# Mutating a minibinder against a Crenobacter H-NS protein

The target is an H-NS histone family protein from Crenobacter.

Target sequence: MGKTMSEVIIDTNTASVAEIEAAIEKLTAALEGKKESAKREAAEKILEIARAAGLTVNVEGLKQAASGKGSRGPVAAKYRDASGNEWTGRGRKPRWVEEYLAAGGNLETIEIK

Starting binder sequence: SDDDEEEEERLFIELIKIISELLNIIAEQREAGNETPEQIEENIILLKIAIEILEIMMKRLEGRNPELYDRAERLRRRIVNLLREIAS

Predicted starting complex, target first:
Amino acid sequence: MGKTMSEVIIDTNTASVAEIEAAIEKLTAALEGKKESAKREAAEKILEIARAAGLTVNVEGLKQAASGKGSRGPVAAKYRDASGNEWTGRGRKPRWVEEYLAAGGNLETIEIK
Amino acid sequence: SDDDEEEEERLFIELIKIISELLNIIAEQREAGNETPEQIEENIILLKIAIEILEIMMKRLEGRNPELYDRAERLRRRIVNLLREIAS
């Protein structure tokens, strides 16, 4: 009888240290994602309220921090896949890039020359 | 006018609240010890902008609303101290 998830059949009442460590890593990553979203929201609120109060502040730096983009204008994309997804090569890898690499893909193959 | 000053001070109170929230999030990230270099750089930018806002706020409050001035000053000092720790 074939089982598609034989490692899942291992006694789940007695999770291995490795399984517990993997769960901790996953939850830690999710928590960090929530913190990043909260920072972006706070930065956006600060911009809105500062403008309403007539404060002259470094808007460029705040927009950069809130969006994760560089200075003036958009940075040209460095990578593009067959579906038209693009990535500048800067910052956090998009999900499509992570999945491409996990499937054994090579960034040089999708690099825009 | 008195109405404009009251509205300005209400906005300043809200800014102090949000900047405090931002500072708490950044401090929690640093305490957890799992910051990426990109997060550290971004956090420094955010903290420096918050200082600039607080300094402008303090200038406008000078000679009026000393309680709010002191709140902004204490928050600014907390941010400066955190920047020193990050830079060390």

Every structure described here, and every gain, loss or neutral effect, is computed rather than measured.

## The second helix and the loop before it

The first mutant carries I49L, in the binder's second helix, and is predicted to bind about as well as the start. Isoleucine rests against target L62, while leucine also reaches target L47 and V57. The wider reach brings no clear benefit, so the starting design remains the running best.

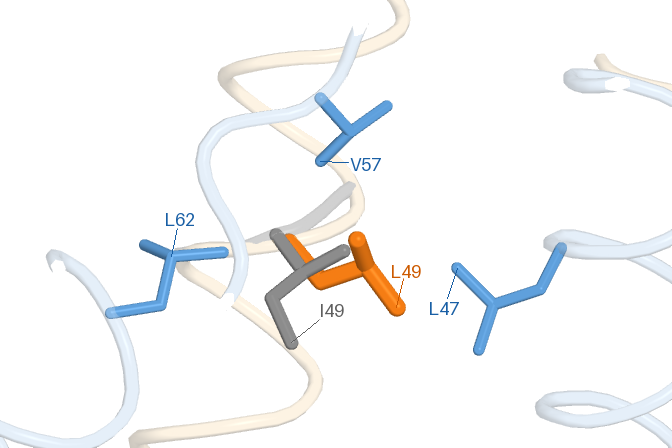
Binder mutation I49L beside target L47, V57 and L62, with the old side chain gray, the new one orange and target residues blue. The close-ups each come from a single predicted structure, whose polar contacts are dashed; only those that persist from model to model count as bonds in the text.

I56T, further along that helix, gives a large predicted gain. Isoleucine only grazes L55 and T56 in a target loop, whereas threonine settles against L55. A smaller, more polar side chain may suit this loop, though that modest change hardly explains so large an effect. This mutant becomes the running best.

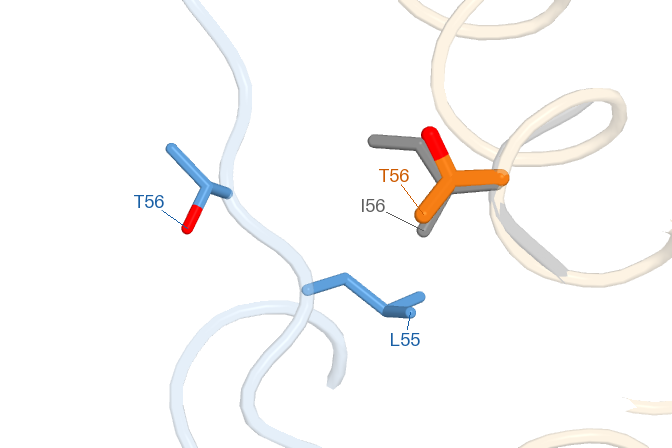
Binder mutation I56T beside target L55 and T56.

For N34A, in the loop between the binder's first two helices, the predicted effect is negative. Asparagine brushes target T28 and E32, and alanine makes no lasting contact. Asparagine often supports turns, so the cost may lie in the binder's own shape. N34 stays.

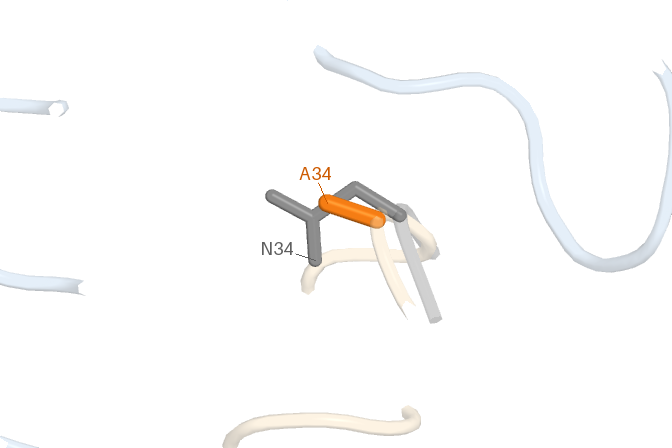
Binder mutation N34A, with no target residue near enough to be drawn.

## The helices facing target I46, I49 and L62

The first-helix pair E8Y and L11I is predicted to impair binding. Tyrosine, like glutamate, only skims target A53. L11 covers target I49, A52 and A53, but isoleucine keeps just I49. Binder F12 also loses its hold, and binder R60 loses its hydrogen bond to target A53. New contacts from binder I53 and M57 apparently do not compensate, and neither mutation is kept.

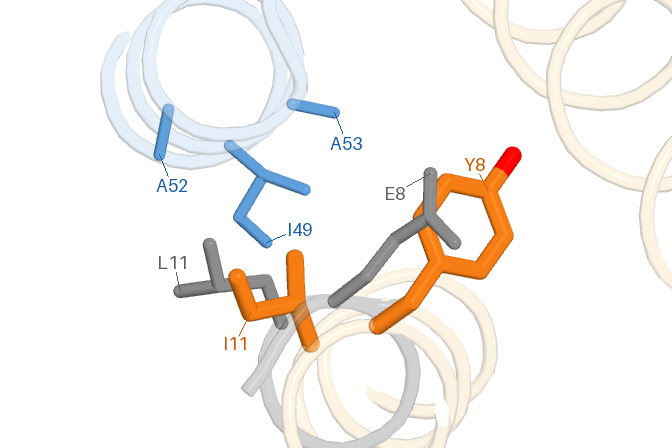
Binder mutations L11I and E8Y beside target I49, A52 and A53.

L15T, in the first helix, brings a large predicted loss. Leucine nestles among target I46, I49 and A50, and with threonine the binder cannot be placed reliably. A short, polar side chain probably leaves this hydrophobic patch poorly filled. Leucine is retained.

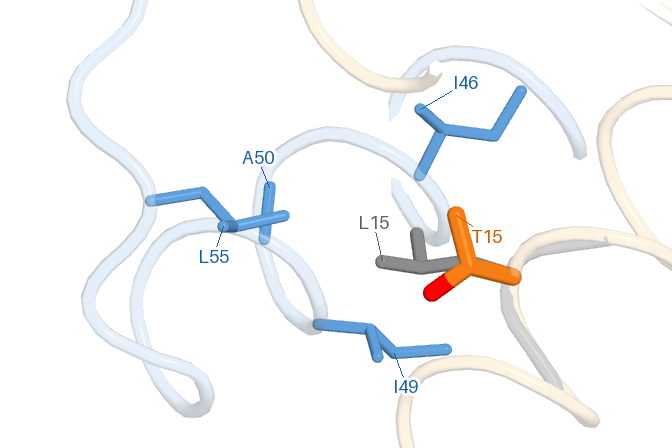
Binder mutation L15T, overlaid on the earlier pose beside target I46, I49, A50 and L55.

Combining E8M in the first helix with I45Y in the second has a strongly negative predicted effect. Position 8 still only grazes target A53. Tyrosine extends the contact at position 45 from target A66 to L62 and K63, but binder R60 lets go of target A53 and L55. That distant loss may outweigh the added surface, although neither mutation can be blamed alone. The running best stands.

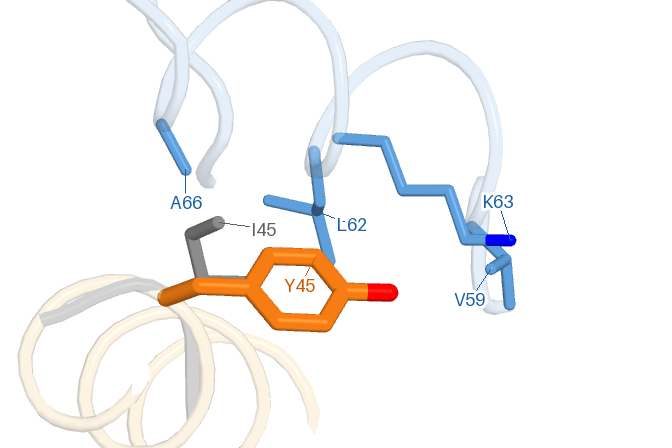
Binder mutation I45Y beside target V59, L62, K63 and A66.

L15K is predicted to impair binding severely. In place of leucine's fit against target I46, I49 and A50, there is no dependable model of the complex. Lysine has length, but burying its charge among nonpolar side chains is likely to be costly. L15 stays.

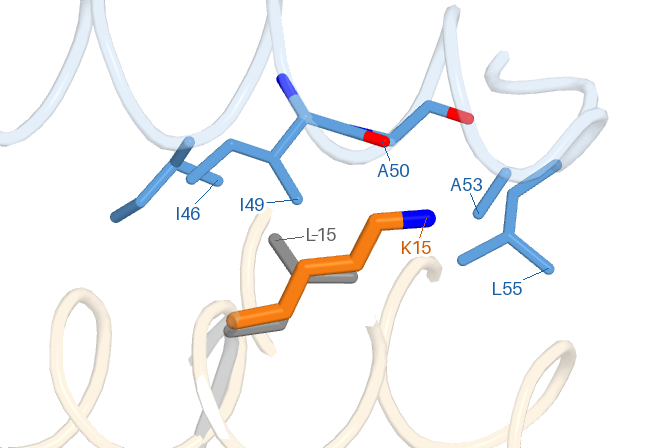
Binder mutation L15K, overlaid on the earlier pose beside target I46, I49, A50, A53 and L55.

## The target's loop and its charged helical face

The next mutant combines F12W and Q29A in the first helix with R60F in the second, for a large predicted loss. In the running best, F12 lies against target A53 and L55, Q29 hydrogen-bonds to target E36 and K39, and R60 to the backbone of target A53 and G54. The mutant has no trustworthy binding mode. Alanine and phenylalanine cannot form those bonds, and tryptophan may crowd its site, but their effects cannot be separated. All are discarded.

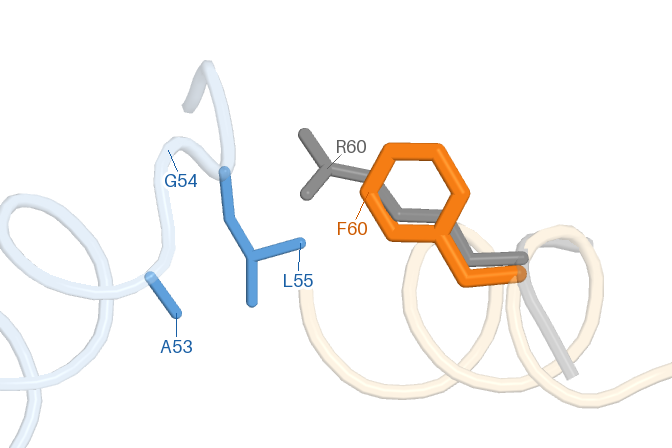
Binder mutation R60F, overlaid on the earlier pose beside target A53, G54 and L55.

With E28D and R60Y, the predicted effect is strongly negative. Position 28, in the first helix, stays at the fringe of target K35. Tyrosine makes no stable contact, giving up arginine's backbone hydrogen bonds and its hold on target L55. Arginine is well suited to the free carbonyls at a helix end, so its removal is the likelier cause. The pair is dropped.

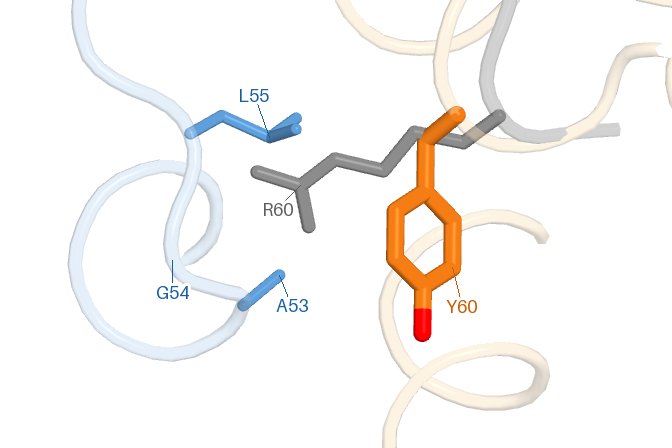
Binder mutation R60Y beside target A53, G54 and L55.

L15E together with Q39F, in the second helix, produces a predicted loss. Glutamate keeps only target I49 from leucine's patch, and phenylalanine trades glutamine's hydrogen bond to target E36 for a glancing touch. The binder shifts, and its L11 comes away from the target. Each mutation plausibly mismatches its surroundings, putting charge on a nonpolar patch or a nonpolar ring beside charges. Neither is carried forward.

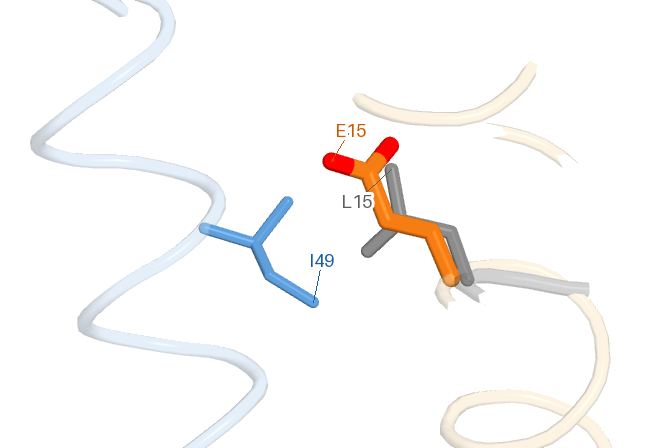
Binder mutation L15E beside target I49.

## The hydrophobic face and its margins

E8M, L11M and I53V together are predicted to improve binding. M8 only skims target A53, and M11 keeps target A52 and A53 while releasing I49. In the second helix, valine at 53 touches target I46 and A50, where isoleucine touched A50 and V57. Binder E28 gains a salt bridge to target K35, although binder F12 loses contact and R60 loses its bond to target G54. The smaller valine may let the helices settle differently, but no mutation is isolated. This mutant is the new running best.

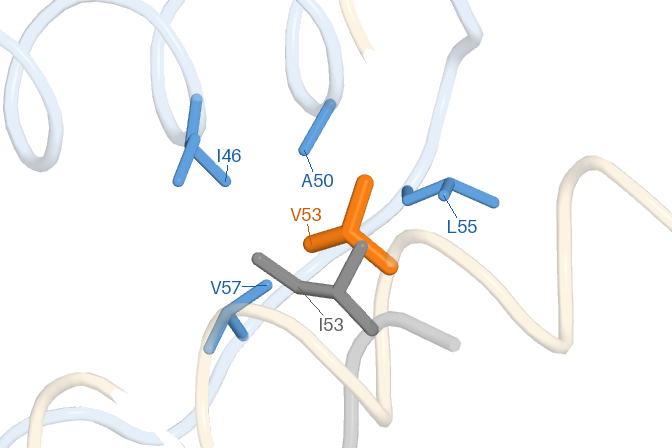
Binder mutation I53V beside target I46, A50, L55 and V57.

Adding I45Y and T56Q yields a further predicted gain. Tyrosine lies across target V59, L62 and K63, where isoleucine met K63 and A66. Glutamine keeps threonine's contact with target L55 and adds a hydrogen bond to the backbone of target T56. Binder K48 and E52 also gain contacts along the target helix bearing L62. I45Y earlier belonged to a much poorer mutant, so its value may depend on the surrounding sequence, or glutamine may supply the benefit. Both enter the running best.

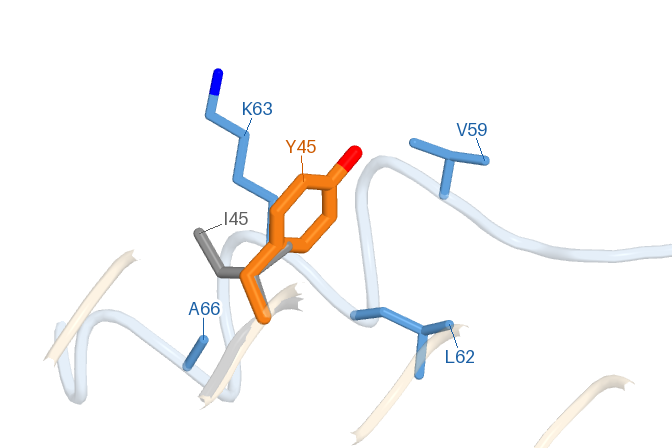
Binder mutation I45Y beside target V59, L62, K63 and A66.

I44L, in the second helix, leaves predicted binding essentially unchanged. Both side chains lean on target A66, which suggests that either hydrophobic shape will serve. The running best keeps I44.

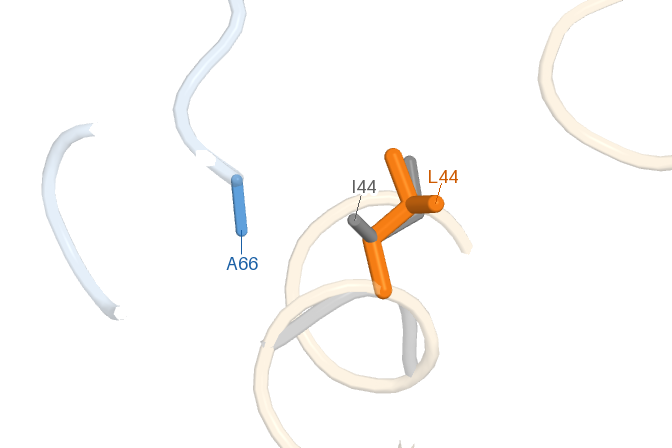
Binder mutation I44L beside target A66.

For A50Y, in the same helix, the predicted loss is large. Alanine sits just within reach of target I46, and tyrosine presses against it. Meanwhile, binder Q29 loses its packing with target K39, and binder M57 with target L55. The ring may wedge the two proteins apart, so alanine stays.

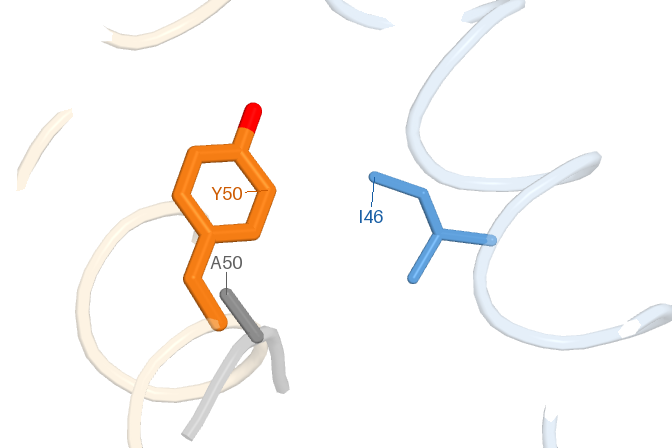
Binder mutation A50Y beside target I46.

The combination of I18M, E28L and I49L has a neutral predicted effect. In the first helix, methionine keeps target K45 but loses isoleucine's contacts with A42 and I46, and L28 cannot form the salt bridge to target K35. Leucine at 49 adds target I46 and L62 to L47. Gains and losses may cancel, and the running best is unchanged.

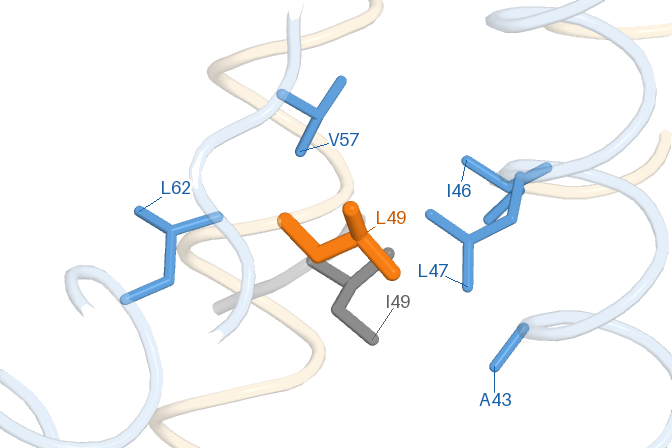
Binder mutation I49L beside target A43, I46, L47, V57 and L62.

L15F paired with R60M is predicted to impair binding. Phenylalanine meets target I46 and I49 just as leucine does, but methionine only brushes target A53 and L55, without arginine's backbone hydrogen bonds. Those missing bonds offer the simpler explanation, though the larger ring may contribute. Both are set aside.

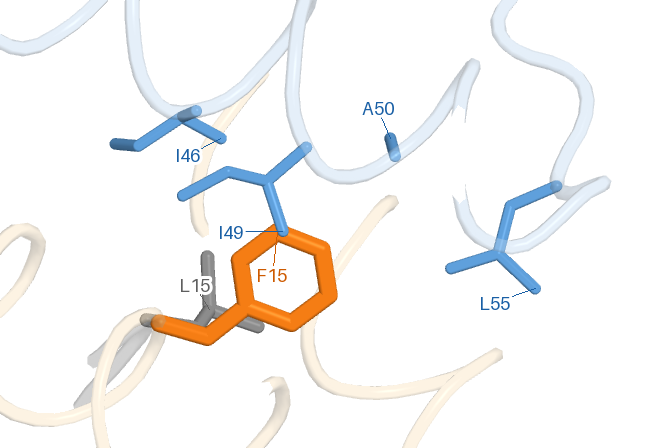
Binder mutation L15F beside target I46, I49, A50 and L55.

With I19V and I25M in the first helix and the reversion V53I, the predicted effect is negative. Position 19 keeps target I46, position 25 keeps target A38 and K39 but loses K35, and position 53 regains target V57. Binder F12 returns to the interface, while the salt bridge from binder E28 disappears. This partly undoes the rearrangement that accompanied I53V, hinting that size at 53 influences how the binder sits. The mutant is not kept.

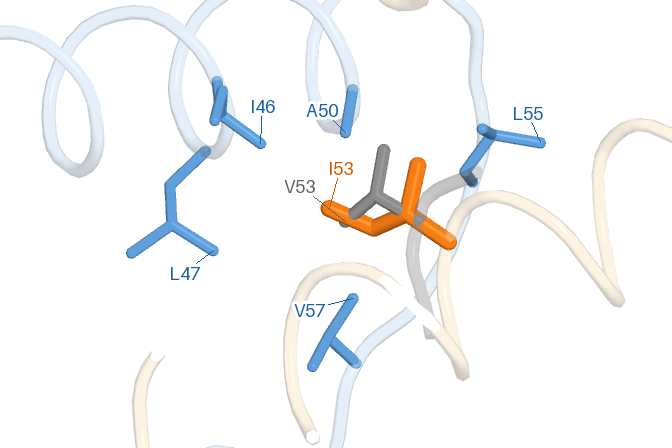
Binder mutation V53I beside target I46, L47, A50, L55 and V57.

## The tip of the first helix

D4E makes no appreciable difference to predicted binding. Neither side chain holds on to the target, and the charge is the same, so D4 remains.

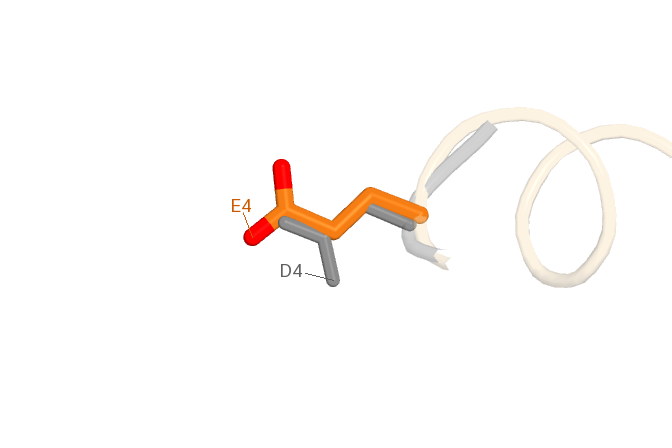
Binder mutation D4E, with no target residue near enough to be drawn.

## The complete interface

The best design overall carries E8M, L11M, I45Y, I53V and I56Q, the last reached by way of threonine. It is predicted to bind far better than the start, with a confidently modelled interface.

Final binder sequence: SDDDEEEMERMFIELIKIISELLNIIAEQREAGNETPEQIEENIYLLKIAIEVLEQMMKRLEGRNPELYDRAERLRRRIVNLLREIAS

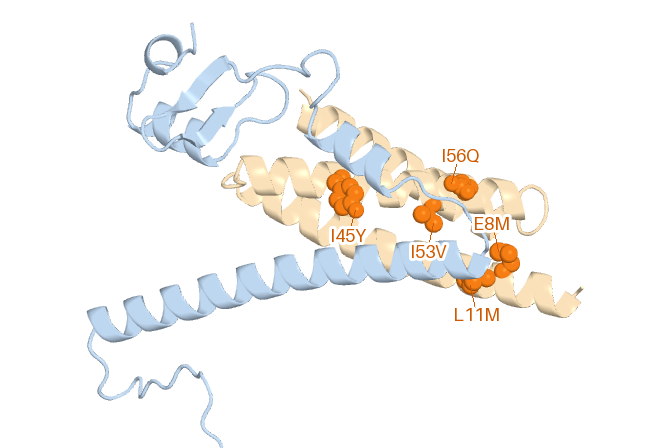
The whole final complex, with the target pale blue, the binder pale orange and side chains that differ from the start as orange spheres.

The predictions favor a hydrophobic stripe of binder M11, L15, I18, I19, L22 and I25 along the target helix running from K35 to A53. Leucine at 15 has the clearest support. On the binder's second helix they favor small side chains facing target I46: alanine at 50 and, less certainly, valine at 53. Positions 44 and 49 accept isoleucine or leucine, and tyrosine at 45 can cover target L62 in a suitable background.

At the target's loop, the predictions favor a polar residue at binder position 56, threonine or glutamine, and arginine at 60 to reach the backbone. Every mutant replacing that arginine fares worse, though each carries other mutations too. At the opposite end, binder E28, Q29, Q39 and N43 supply polar partners for target K35, E36 and K39, and asparagine is preferred to alanine at binder position 34.

The changes to avoid, by these predictions, are polar or charged residues at binder position 15, a bulky ring at 50, and the loss of hydrogen bonding at 60. Extra contact at one position is no guarantee of a predicted gain, particularly when it loosens the interface elsewhere.